# Working through a nanobody against a Deefgea BTB domain-containing protein, one mutation at a time

The target here is a BTB domain-containing protein from Deefgea, possibly just one domain of it. The binder is a nanobody of 119 residues. Everything below, structures and outcomes alike, was computed by a structure prediction model rather than measured, and may not reflect real binding.

Target: MAEIKLKRTTWRGAILLEGTEPLMVKVSQASENQLELTSPNALPLDVVMRFYLDVLDASRKNHEYIPMKVKVAESVLVASAHVFRSKLKITQIDEKPLAMLKTALDALN

Starting nanobody: EVQLVESGGGLVQPGGSLRLSCAASGRLFNIFGFGWFRQAPGQEREFVALIIVKSGLTDYSDSAKGRFTISRDNAKNTVYLQMNSLKPEDTGVYFCAAFYYGPTSKTYWGQGTQVTVSS

Structure prediction before any mutation:
Amino acid sequence: MAEIKLKRTTWRGAILLEGTEPLMVKVSQASENQLELTSPNALPLDVVMRFYLDVLDASRKNHEYIPMKVKVAESVLVASAHVFRSKLKITQIDEKPLAMLKTALDALN
Amino acid sequence: EVQLVESGGGLVQPGGSLRLSCAASGRLFNIFGFGWFRQAPGQEREFVALIIVKSGLTDYSDSAKGRFTISRDNAKNTVYLQMNSLKPEDTGVYFCAAFYYGPTSKTYWGQGTQVTVSS
């Protein structure tokens, strides 16, 4: 049984809410099934959203986007930093995107 | 700012096809992606398709996957939505959207083009 551990990242991503403006976010931590991100506003709880994780490819020159669906489990204000910190569960990710995510996580030290 | 002009909508029978166009002009740099959304009367606007500018990644709603194709012609600054195997439930106003990078995300919308699928 492999343990899943959140890794610190400097990644960015985009949250697409149905019928609303996309939100560009910073990803502070990630694993195969969870994301921790910061945003200027609170995110709605229990809403399935499309997420596009921005990572560099193996050449480290080209951006690749990893599509997935996510749901916010919690979102809290970090008053000292004037941002919201949110924990997201990855609720749907296809096989190829998942392999891309695992590769990107393995490249983090 | 970016201006988006949709065209190509119309009346079509079930099983038919349409190709929508979205001509983009004005401020074209720093765009994350383009999308297509649709809205039926009395319904919320819903996601149909997305294309990310830097990578060319495309993504679709469950209802569009396998039937619709989003593409982009960089030389013409035009985004397309090829819609095949159209169904009555695809009826609605189709909007093009442009999504920008930045400290605060901002989305710009076109005027919309009507698609009607009926026998």
């Amino acid at each position: 049984m492999a343990e899943i551990k959140l890794k610190r990242t400097t990644w960015r991503g985009a949250i697409l809410l149905e019928g609303t403006e996309p939100l560009m976010v910073k990803v502070s931590q990630a694993s195969e099934n969870q994301l921790e991100l910061t945003s200027p506003n609170a995110l709605p709880l229990d809403v399935v959203m499309r997420f596009y994780l921005d990572v560099l490819d193996a050449s480290r020159k080209n951006h690749e986007y990893i599509p997935m669906k996510v749901k916010v489990a919690e979102s809290v204000l970090v008053a000292s930093a004037h941002v919201f910190r949110s924990k997201l569960k990855i609720t749907q990710i296809d096989e190829k995107p998942l392999a891309m995510l695992k590769t990107a996580l393995d490249a983090l030290n | 700012e970016v201006q988006l002009v949709e065209s190509g909508g119309g009346l079509v029978q079930p099983g038919g096809s349409l190709r929508l166009s979205c001509a983009a002009s004005g401020r074209l740099f720093n765009i994350f992606g383009f999308g297509w959304f649709r809205q039926a009367p009395g319904q919320e606007r819903e996601f149909v398709a997305l294309i990310i500018v830097k990578s060319g990644l495309t993504d679709y709603s469950d209802s569009a996957k396998g039937r619709f194709t989003i593409s982009r012609d960089n030389a013409k600054n035009t985004v397309y939505l090829q819609m095949n195997s159209l169904k009555p439930e695809d009826t609605g106003v189709y909007f093009c959207a442009a999504f920008y990078y930045g400290p605060t995300s901002k989305t710009y919308w076109g005027q919309g083009t009507q698609v009607t699928v009926s026998s």

Residues are numbered sequentially along each chain, so the nanobody numbers are not from an antibody scheme.

In the starting pose, the nanobody sat mostly against target strands. From CDR1, F32 lay against the target's A14, M24 and Y65. From CDR2, L50 and I52 met Y52, with I52 also reaching Y65, while L57 covered Y52 and P67. Next to them, D59 formed a salt bridge with R50 and a hydrogen bond to Y52. In CDR3, F99 rested on P22, Y101 touched M24 and hydrogen-bonded to Y65, the S105 side chain hydrogen-bonded to the backbone of P22, and T107 leaned on E21. The framework helped too: F47 contacted L16 and R50, the Y60 backbone hydrogen-bonded to R50, and D62 paired with K69.

Each trial below was built on the working design of the moment and compared with it.

## Trial 1: S105T

This mutation changed a small polar CDR3 residue whose side chain hydrogen-bonded to the backbone of the target's P22. The model suggests that S105T left affinity for the target about where it was, so the working design stayed the same. T105 gave up that hydrogen bond and rested on M24 instead. One modest contact was probably traded for another, with threonine's extra methyl group suiting the nonpolar methionine.

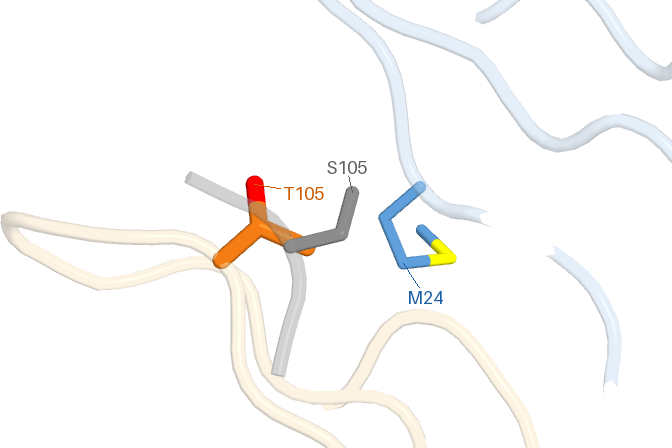
Close-up of S105T with the target's M24 drawn; the old side chain is gray, the new one orange and the target blue. The close-ups each come from a single predicted structure, whose polar contacts are dashed; only those that persist from model to model count as bonds in the text.

## Trial 2: S105N

The same serine, with the same hydrogen bond to the P22 backbone, was now replaced by the larger, still polar asparagine. Probably, S105N left the binder holding the target about as tightly as before, and it was not carried forward. N105 also lost the hydrogen bond and lay against M24. As with threonine, the predicted cost of losing that bond seemed small.

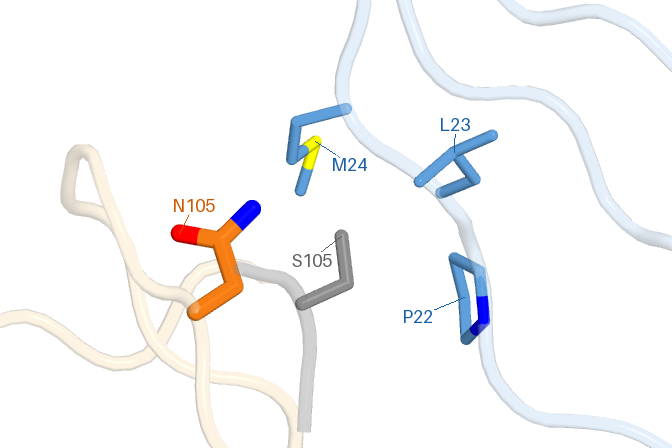
Close-up of S105N with the target's P22, L23 and M24 drawn.

## Trial 3: L57I

In CDR2, L57 covered the target's Y52 and P67. The mutation kept the same atoms but moved the branch point closer to the backbone. Computationally, the binder carrying L57I bound favorably compared with the running best, and it became the working design. I57 stayed on P67 and added K96 and M100, while I52 let go of Y52 and Y101 lost its hydrogen bond to Y65. The likely gain was a nonpolar side chain better shaped for the surface around P67 and M100.

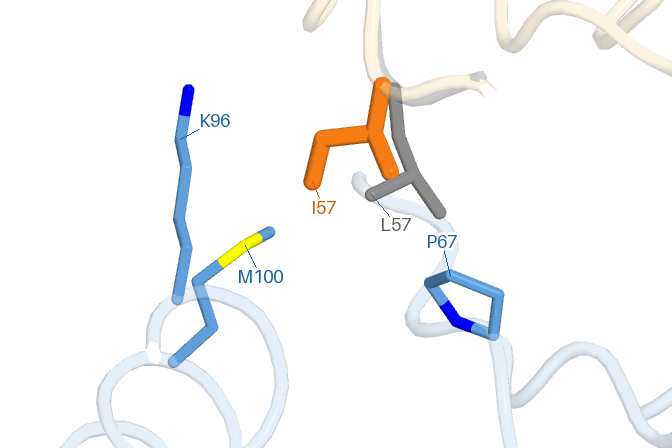
Close-up of L57I with the target's P67, K96 and M100 drawn.

## Trial 4: F32E and L50F

Two mutations went in together. F32 in CDR1 lay against the target's Y65, and L50 in CDR2 against Y52. Against the target, the pair made for a far worse predicted binder, and the working design was kept. The model could place neither E32 nor F50 with confidence, so there are no new contacts to read. A negative charge where an aromatic ring had met a tyrosine is a plausible culprit, but this trial cannot separate it from L50F.

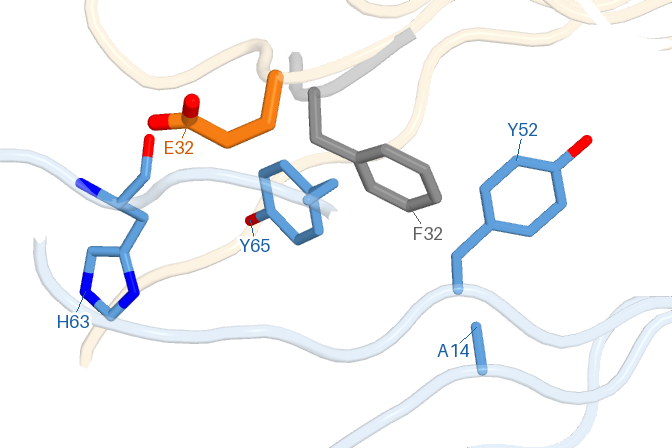
Close-up of F32E with the target's A14, Y52, H63 and Y65 drawn.

## Trial 5: F99Y

F99 in CDR3 sat on the target's P22, and this mutation added a single hydroxyl group to its ring. Scored the F99Y variant; predicted verdict strongly detrimental, so it was dropped. Y99 had no reliable placement. The added polarity may have been unwelcome beside a nonpolar proline, though the contacts alone don't explain so large a loss.

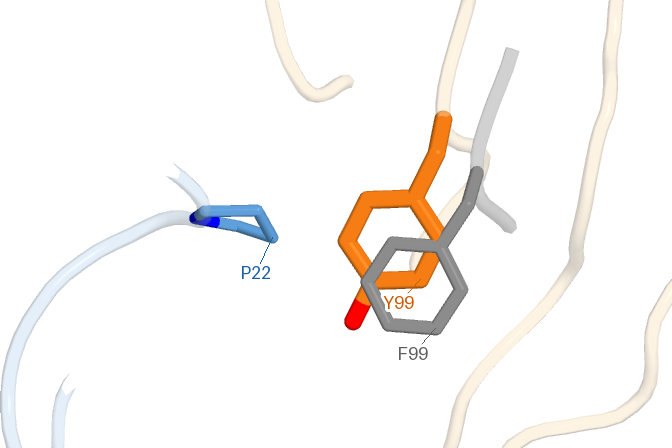
Close-up of F99Y with the target's P22 drawn.

## Trial 6: I52V and Y101F

I52 touched the target's Y65, and Y101 lay against H63 and Y65. The first mutation trimmed a carbon and the second removed a hydroxyl. In the I52V and Y101F variant, the predicted interaction with the target was preserved, roughly at the level of the working design, which stayed in place. V52 kept Y65, while F101 spread over R12, G13, A14, M24, D54 and Y65. The Y101 hydroxyl had no hydrogen bond to the target in this working design, which may be why losing it cost little. The wider contacts brought no predicted gain.

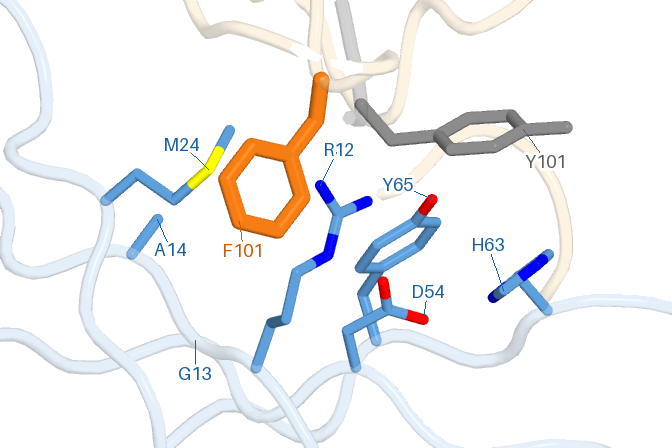
Close-up of Y101F with the target's R12, G13, A14, M24, D54, H63 and Y65 drawn.

## Trial 7: F32I and K54Y

F32 again lay against the target's Y65. K54, in CDR2, formed salt bridges with D57 and E64 and also touched N62. The model suggests that F32I with K54Y left affinity for the target lower than before, and neither mutation was kept. I32 still met Y65, but Y54 only grazed N62 and H63. Losing a positive charge that faced two acidic residues is the likelier reason, although F32I may have contributed.

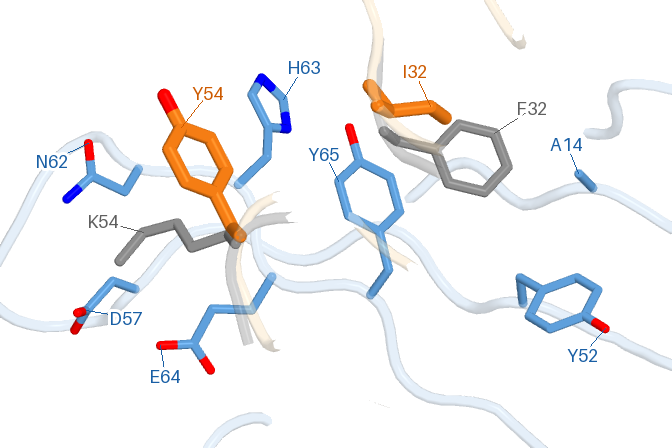
Close-up of K54Y and F32I with the target's A14, Y52, D57, N62, H63, E64 and Y65 drawn.

## Trial 8: I57V

I57, carried in the working design since L57I, touched the target's P67, K96 and M100. This mutation shortened it by one carbon. Probably, I57V left the binder holding the target much less tightly, and the isoleucine stayed. The model had no dependable position for V57. A shorter side chain would cover less nonpolar surface, but a drop this large is more than the lost contacts readily explain.

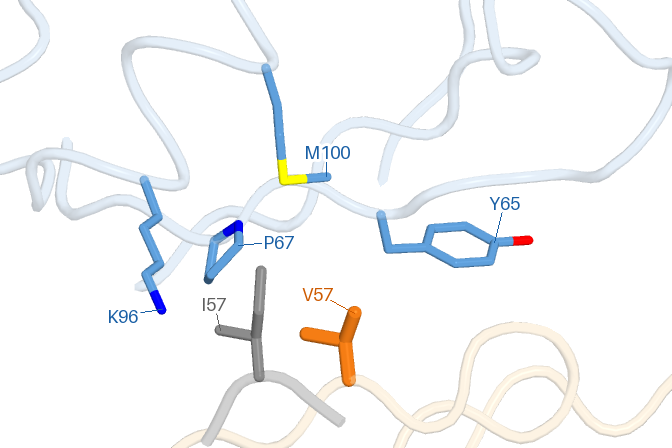
Close-up of I57V with the target's Y65, P67, K96 and M100 drawn.

## Trial 9: S105A and T107A

By now S105 only brushed the target's M24, and T107 lay against E21. Both mutations swapped a hydroxyl-bearing residue for plain alanine. Computationally, the binder carrying S105A and T107A bound favorably compared with the running best, and both were carried forward. A105 settled on M24 and A107 moved to P22, while Y101 regained M24 and I52 regained Y52. Nonpolar side chains probably suited this methionine and proline better, but the trial does not show which alanine mattered more.

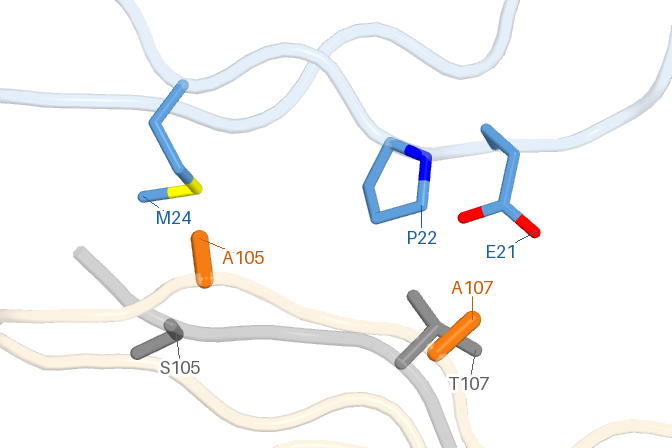
Close-up of T107A and S105A with the target's E21, P22 and M24 drawn.

## Trial 10: F32I and K54E

F32 now touched the target's A14, Y52 and Y65, and K54 still bridged D57 and E64. Here K54 was not merely neutralized but reversed in charge. Against the target, F32I with K54E made for a far worse predicted binder, and the working design stood. I32 kept only Y65, and E54 touched N62 with both salt bridges gone. A negative residue facing D57 and E64 would be expected to repel them, with F32I a possible second cost.

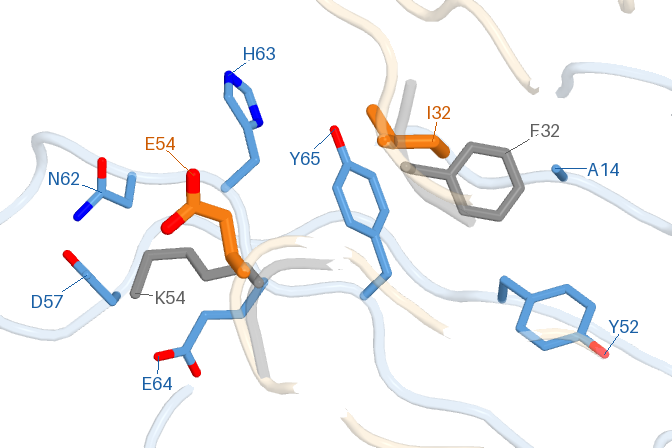
Close-up of K54E and F32I with the target's A14, Y52, D57, N62, H63, E64 and Y65 drawn.

## Trial 11: A105V and A107T

A105 rested on the target's M24 and A107 on P22. The pair enlarged the first and returned the second to threonine. Scored the A105V and A107T variant; predicted verdict detrimental, so both alanines remained. V105 held on to M24, while T107 left P22 and formed hydrogen bonds to E21 through both backbone and side chain. Those polar contacts apparently did not repay the lost nonpolar one, though A105V cannot be ruled out as a cause.

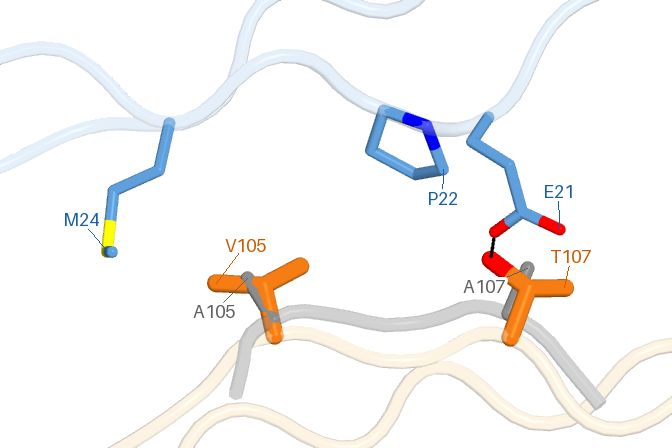
Close-up of A105V and A107T with the target's E21, P22 and M24 drawn.

## Trial 12: F32E and A105N

F32 touched the target's A14, Y52 and Y65, and A105 touched M24. Both mutations replaced nonpolar residues with polar ones, and E32 also brought a charge. In the F32E and A105N variant, the predicted interaction with the target was severely weakened, and the working design was unchanged. Neither new residue was placed reliably. E32 is the stronger suspect, since asparagine at 105 had been tolerated in the starting design, but the background had changed since then.

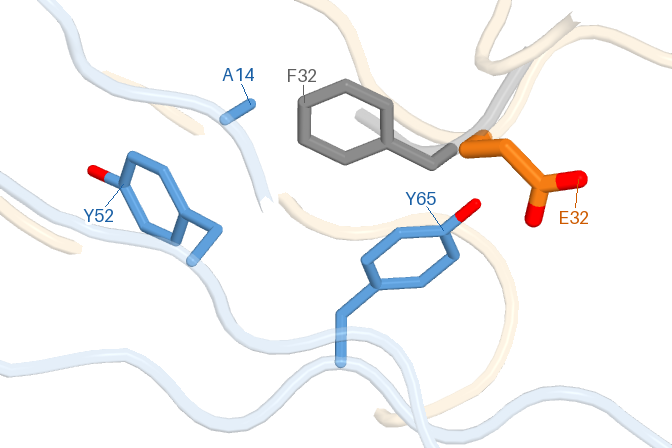
Close-up of F32E with the target's A14, Y52 and Y65 drawn.

## Trial 13: I52W and Y101L

I52 contacted the target's Y52 and Y65. Y101 reached R12, M24, D54 and Y65, with a hydrogen bond to D54. The model suggests that I52W with Y101L left affinity for the target far lower than before, and neither was kept. The whole pose shifted: W52 lay on Y52 and P67, L101 kept R12, G13 and M24, and I57 lost K96 and M100. The bulk of tryptophan probably forced the move, though Y101L also gave up a hydrogen bond.

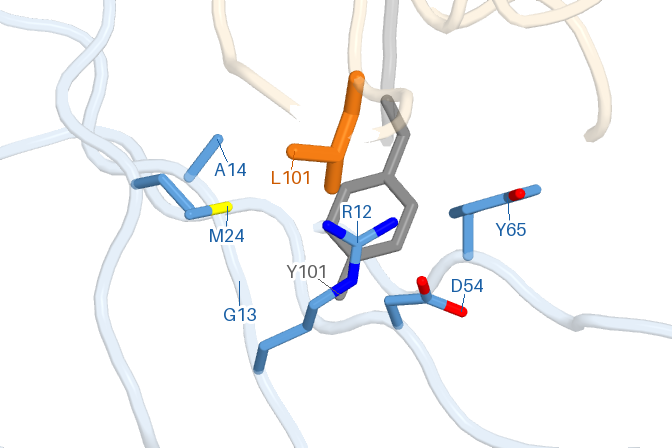
Close-up of Y101L with the target's R12, G13, A14, M24, D54 and Y65 drawn.

## Trial 14: I57V and D59Y

I57 covered the target's P67, K96 and M100, while D59 paired with R50 and hydrogen-bonded to Y52. Probably, I57V with D59Y left the binder holding the target much less tightly, and both original residues stayed. Neither V57 nor Y59 had a trustworthy position. I57V alone had already been predicted to be very costly, so the share due to D59Y is unclear, though it did remove the negative charge facing R50.

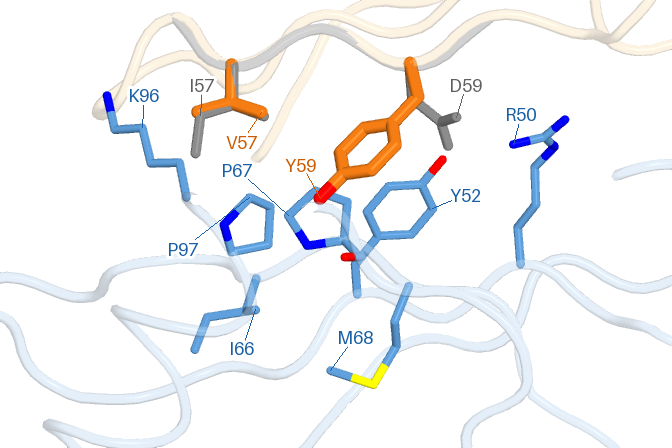
Close-up of D59Y and I57V, laid onto the earlier design's pose, with the target's R50, Y52, I66, P67, M68, K96 and P97 drawn.

## Trial 15: A107W

A107 made a small contact with the target's P22. This mutation put the largest aromatic side chain in its place. Computationally, the binder carrying A107W bound favorably compared with the running best, and it became the working design. W107 covered L16 and P22, and its backbone hydrogen-bonded to E21. F99 also gained A14 and Y52, while A105 lost M24. The broad aromatic surface probably covered the nonpolar patch better than a single methyl group could.

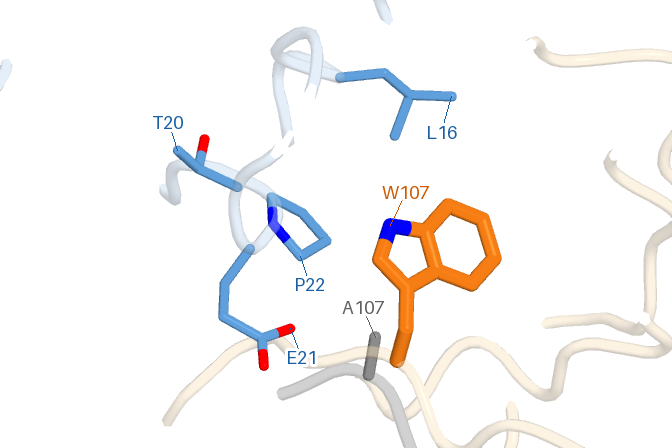
Close-up of A107W with the target's L16, T20, E21 and P22 drawn.

## Trial 16: I52M

I52 now lay against the target's Y65 alone. The mutation exchanged a compact, branched side chain for a longer, more flexible one. Against the target, I52M made for a worse predicted binder, and isoleucine was kept. M52 left Y65 for Y52 and P67. More contacts did not mean better predicted binding here, and the extra length may simply have fitted poorly.

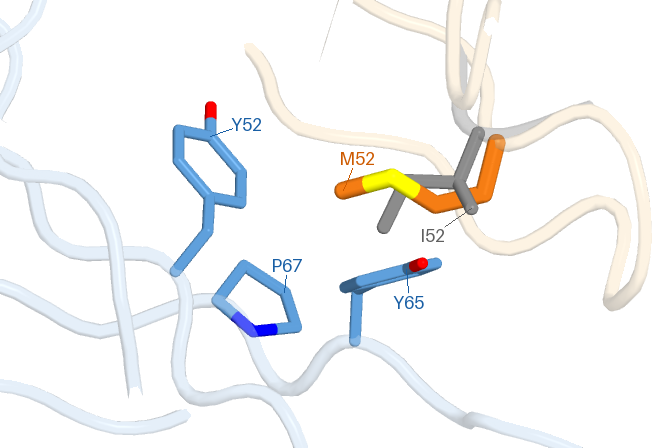
Close-up of I52M with the target's Y52, Y65 and P67 drawn.

## Trial 17: Y101M and K106H

Y101 touched the target's A14, M24, D54 and Y65 and hydrogen-bonded to D54, while K106 merely skimmed E21 and P22. Scored the Y101M and K106H variant; predicted verdict beneficial, and both mutations were carried forward. M101 lost the D54 hydrogen bond but lay across R12, G13, A14, M24 and Y65. H106 still made only slight contact with P22. A flexible, nonpolar side chain at 101 probably helped, though the trial did not isolate it from K106H.

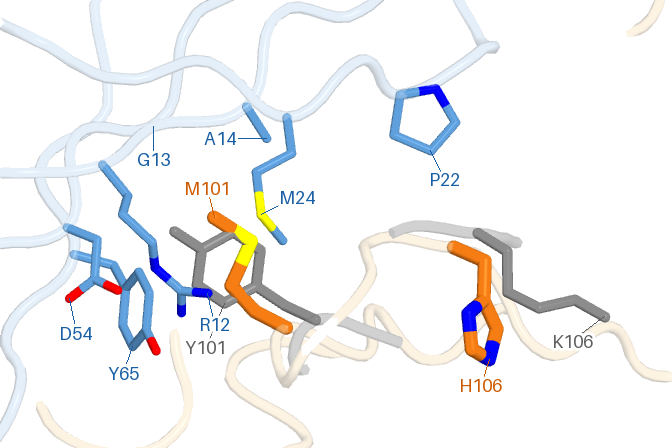
Close-up of Y101M and K106H with the target's R12, G13, A14, P22, M24, D54 and Y65 drawn.

## Trial 18: L50Q

L50 lay against the target's Y52, and the mutation made this spot polar. In the L50Q variant, the predicted interaction with the target was preserved at about the same level, so the working design did not change. Q50 kept Y52 and added a hydrogen bond to it, which probably offset the loss of nonpolar character. Elsewhere, D59 lost its hydrogen bond to Y52 and came near the like-charged D94.

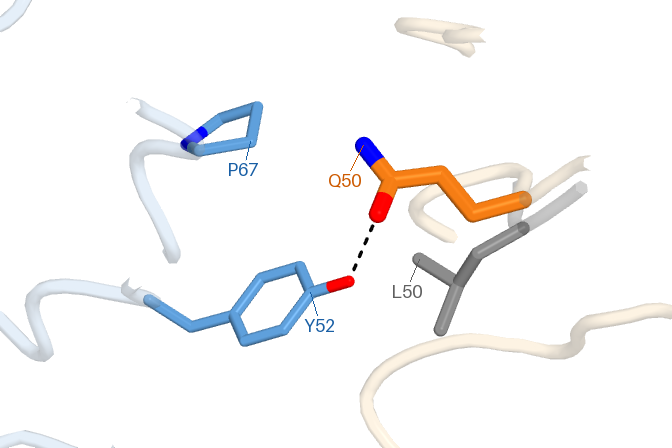
Close-up of L50Q with the target's Y52 and P67 drawn.

## Trial 19: D59E and F99V

D59 paired with the target's R50 and hydrogen-bonded to Y52, and F99 covered A14, L16, P22 and Y52. The model suggests that D59E with F99V left affinity for the target about where it was, and neither was adopted. E59 kept both the salt bridge and the hydrogen bond and added P67, while V99 held only P22. Keeping the negative charge at 59 probably mattered, and may have made up for a smaller residue at 99.

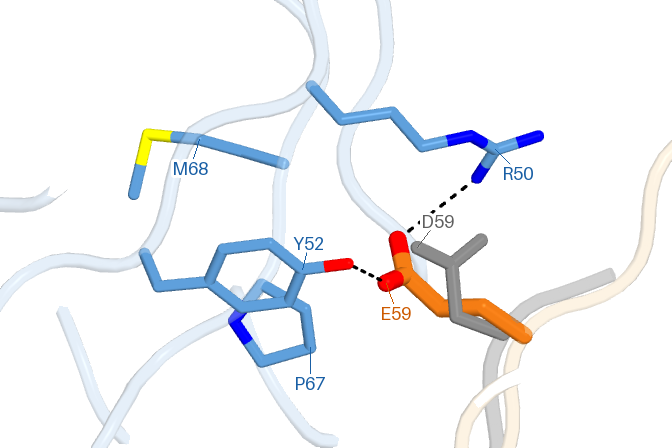
Close-up of D59E with the target's R50, Y52, P67 and M68 drawn.

## Where the design ended up

The best design was therefore the one from trial 17, carrying L57I, Y101M, S105A, K106H and T107W relative to the start. It was predicted to bind far better than the starting nanobody, with a confidently modelled interface.

Final nanobody: EVQLVESGGGLVQPGGSLRLSCAASGRLFNIFGFGWFRQAPGQEREFVALIIVKSGITDYSDSAKGRFTISRDNAKNTVYLQMNSLKPEDTGVYFCAAFYMGPTAHWYWGQGTQVTVSS

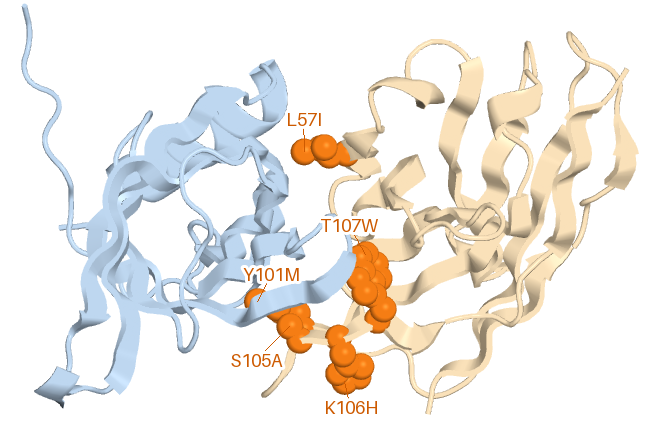
The whole final complex, with the target pale blue, the binder pale orange and the side chains that differ from the start shown as orange spheres.

## What this target wants from a binder

The predictions favor a nonpolar core ringed by well-matched charges. At binder position 57, isoleucine was preferred over leucine and strongly over valine, against the target's P67, P97 and M100. At 107, a large aromatic did best over L16 and P22, alanine came next, and threonine appeared less suitable, though it was only tested alongside changes at 105. Position 101 accepted phenylalanine and seemed to gain from methionine, with the caveat that K106H came along with it.

Position 52 favored a compact branched residue: valine was tolerated alongside Y101F, methionine was worse, and tryptophan appeared in a variant that shifted the pose. Position 99 called for a nonpolar side chain, since tyrosine was predicted to be very costly. Position 105 was forgiving of small changes. Position 50 accepted either leucine or glutamine against Y52.

For charge, the predictions favor a negative residue at 59 facing R50 and a positive one at 54 facing D57 and E64. Reversing the charge at 54 looked especially unwise, though F32I was always present when that position changed. Glutamate at 32, among A14, Y52 and Y65, is also best avoided: both variants carrying it fared far worse, even if neither tested it alone.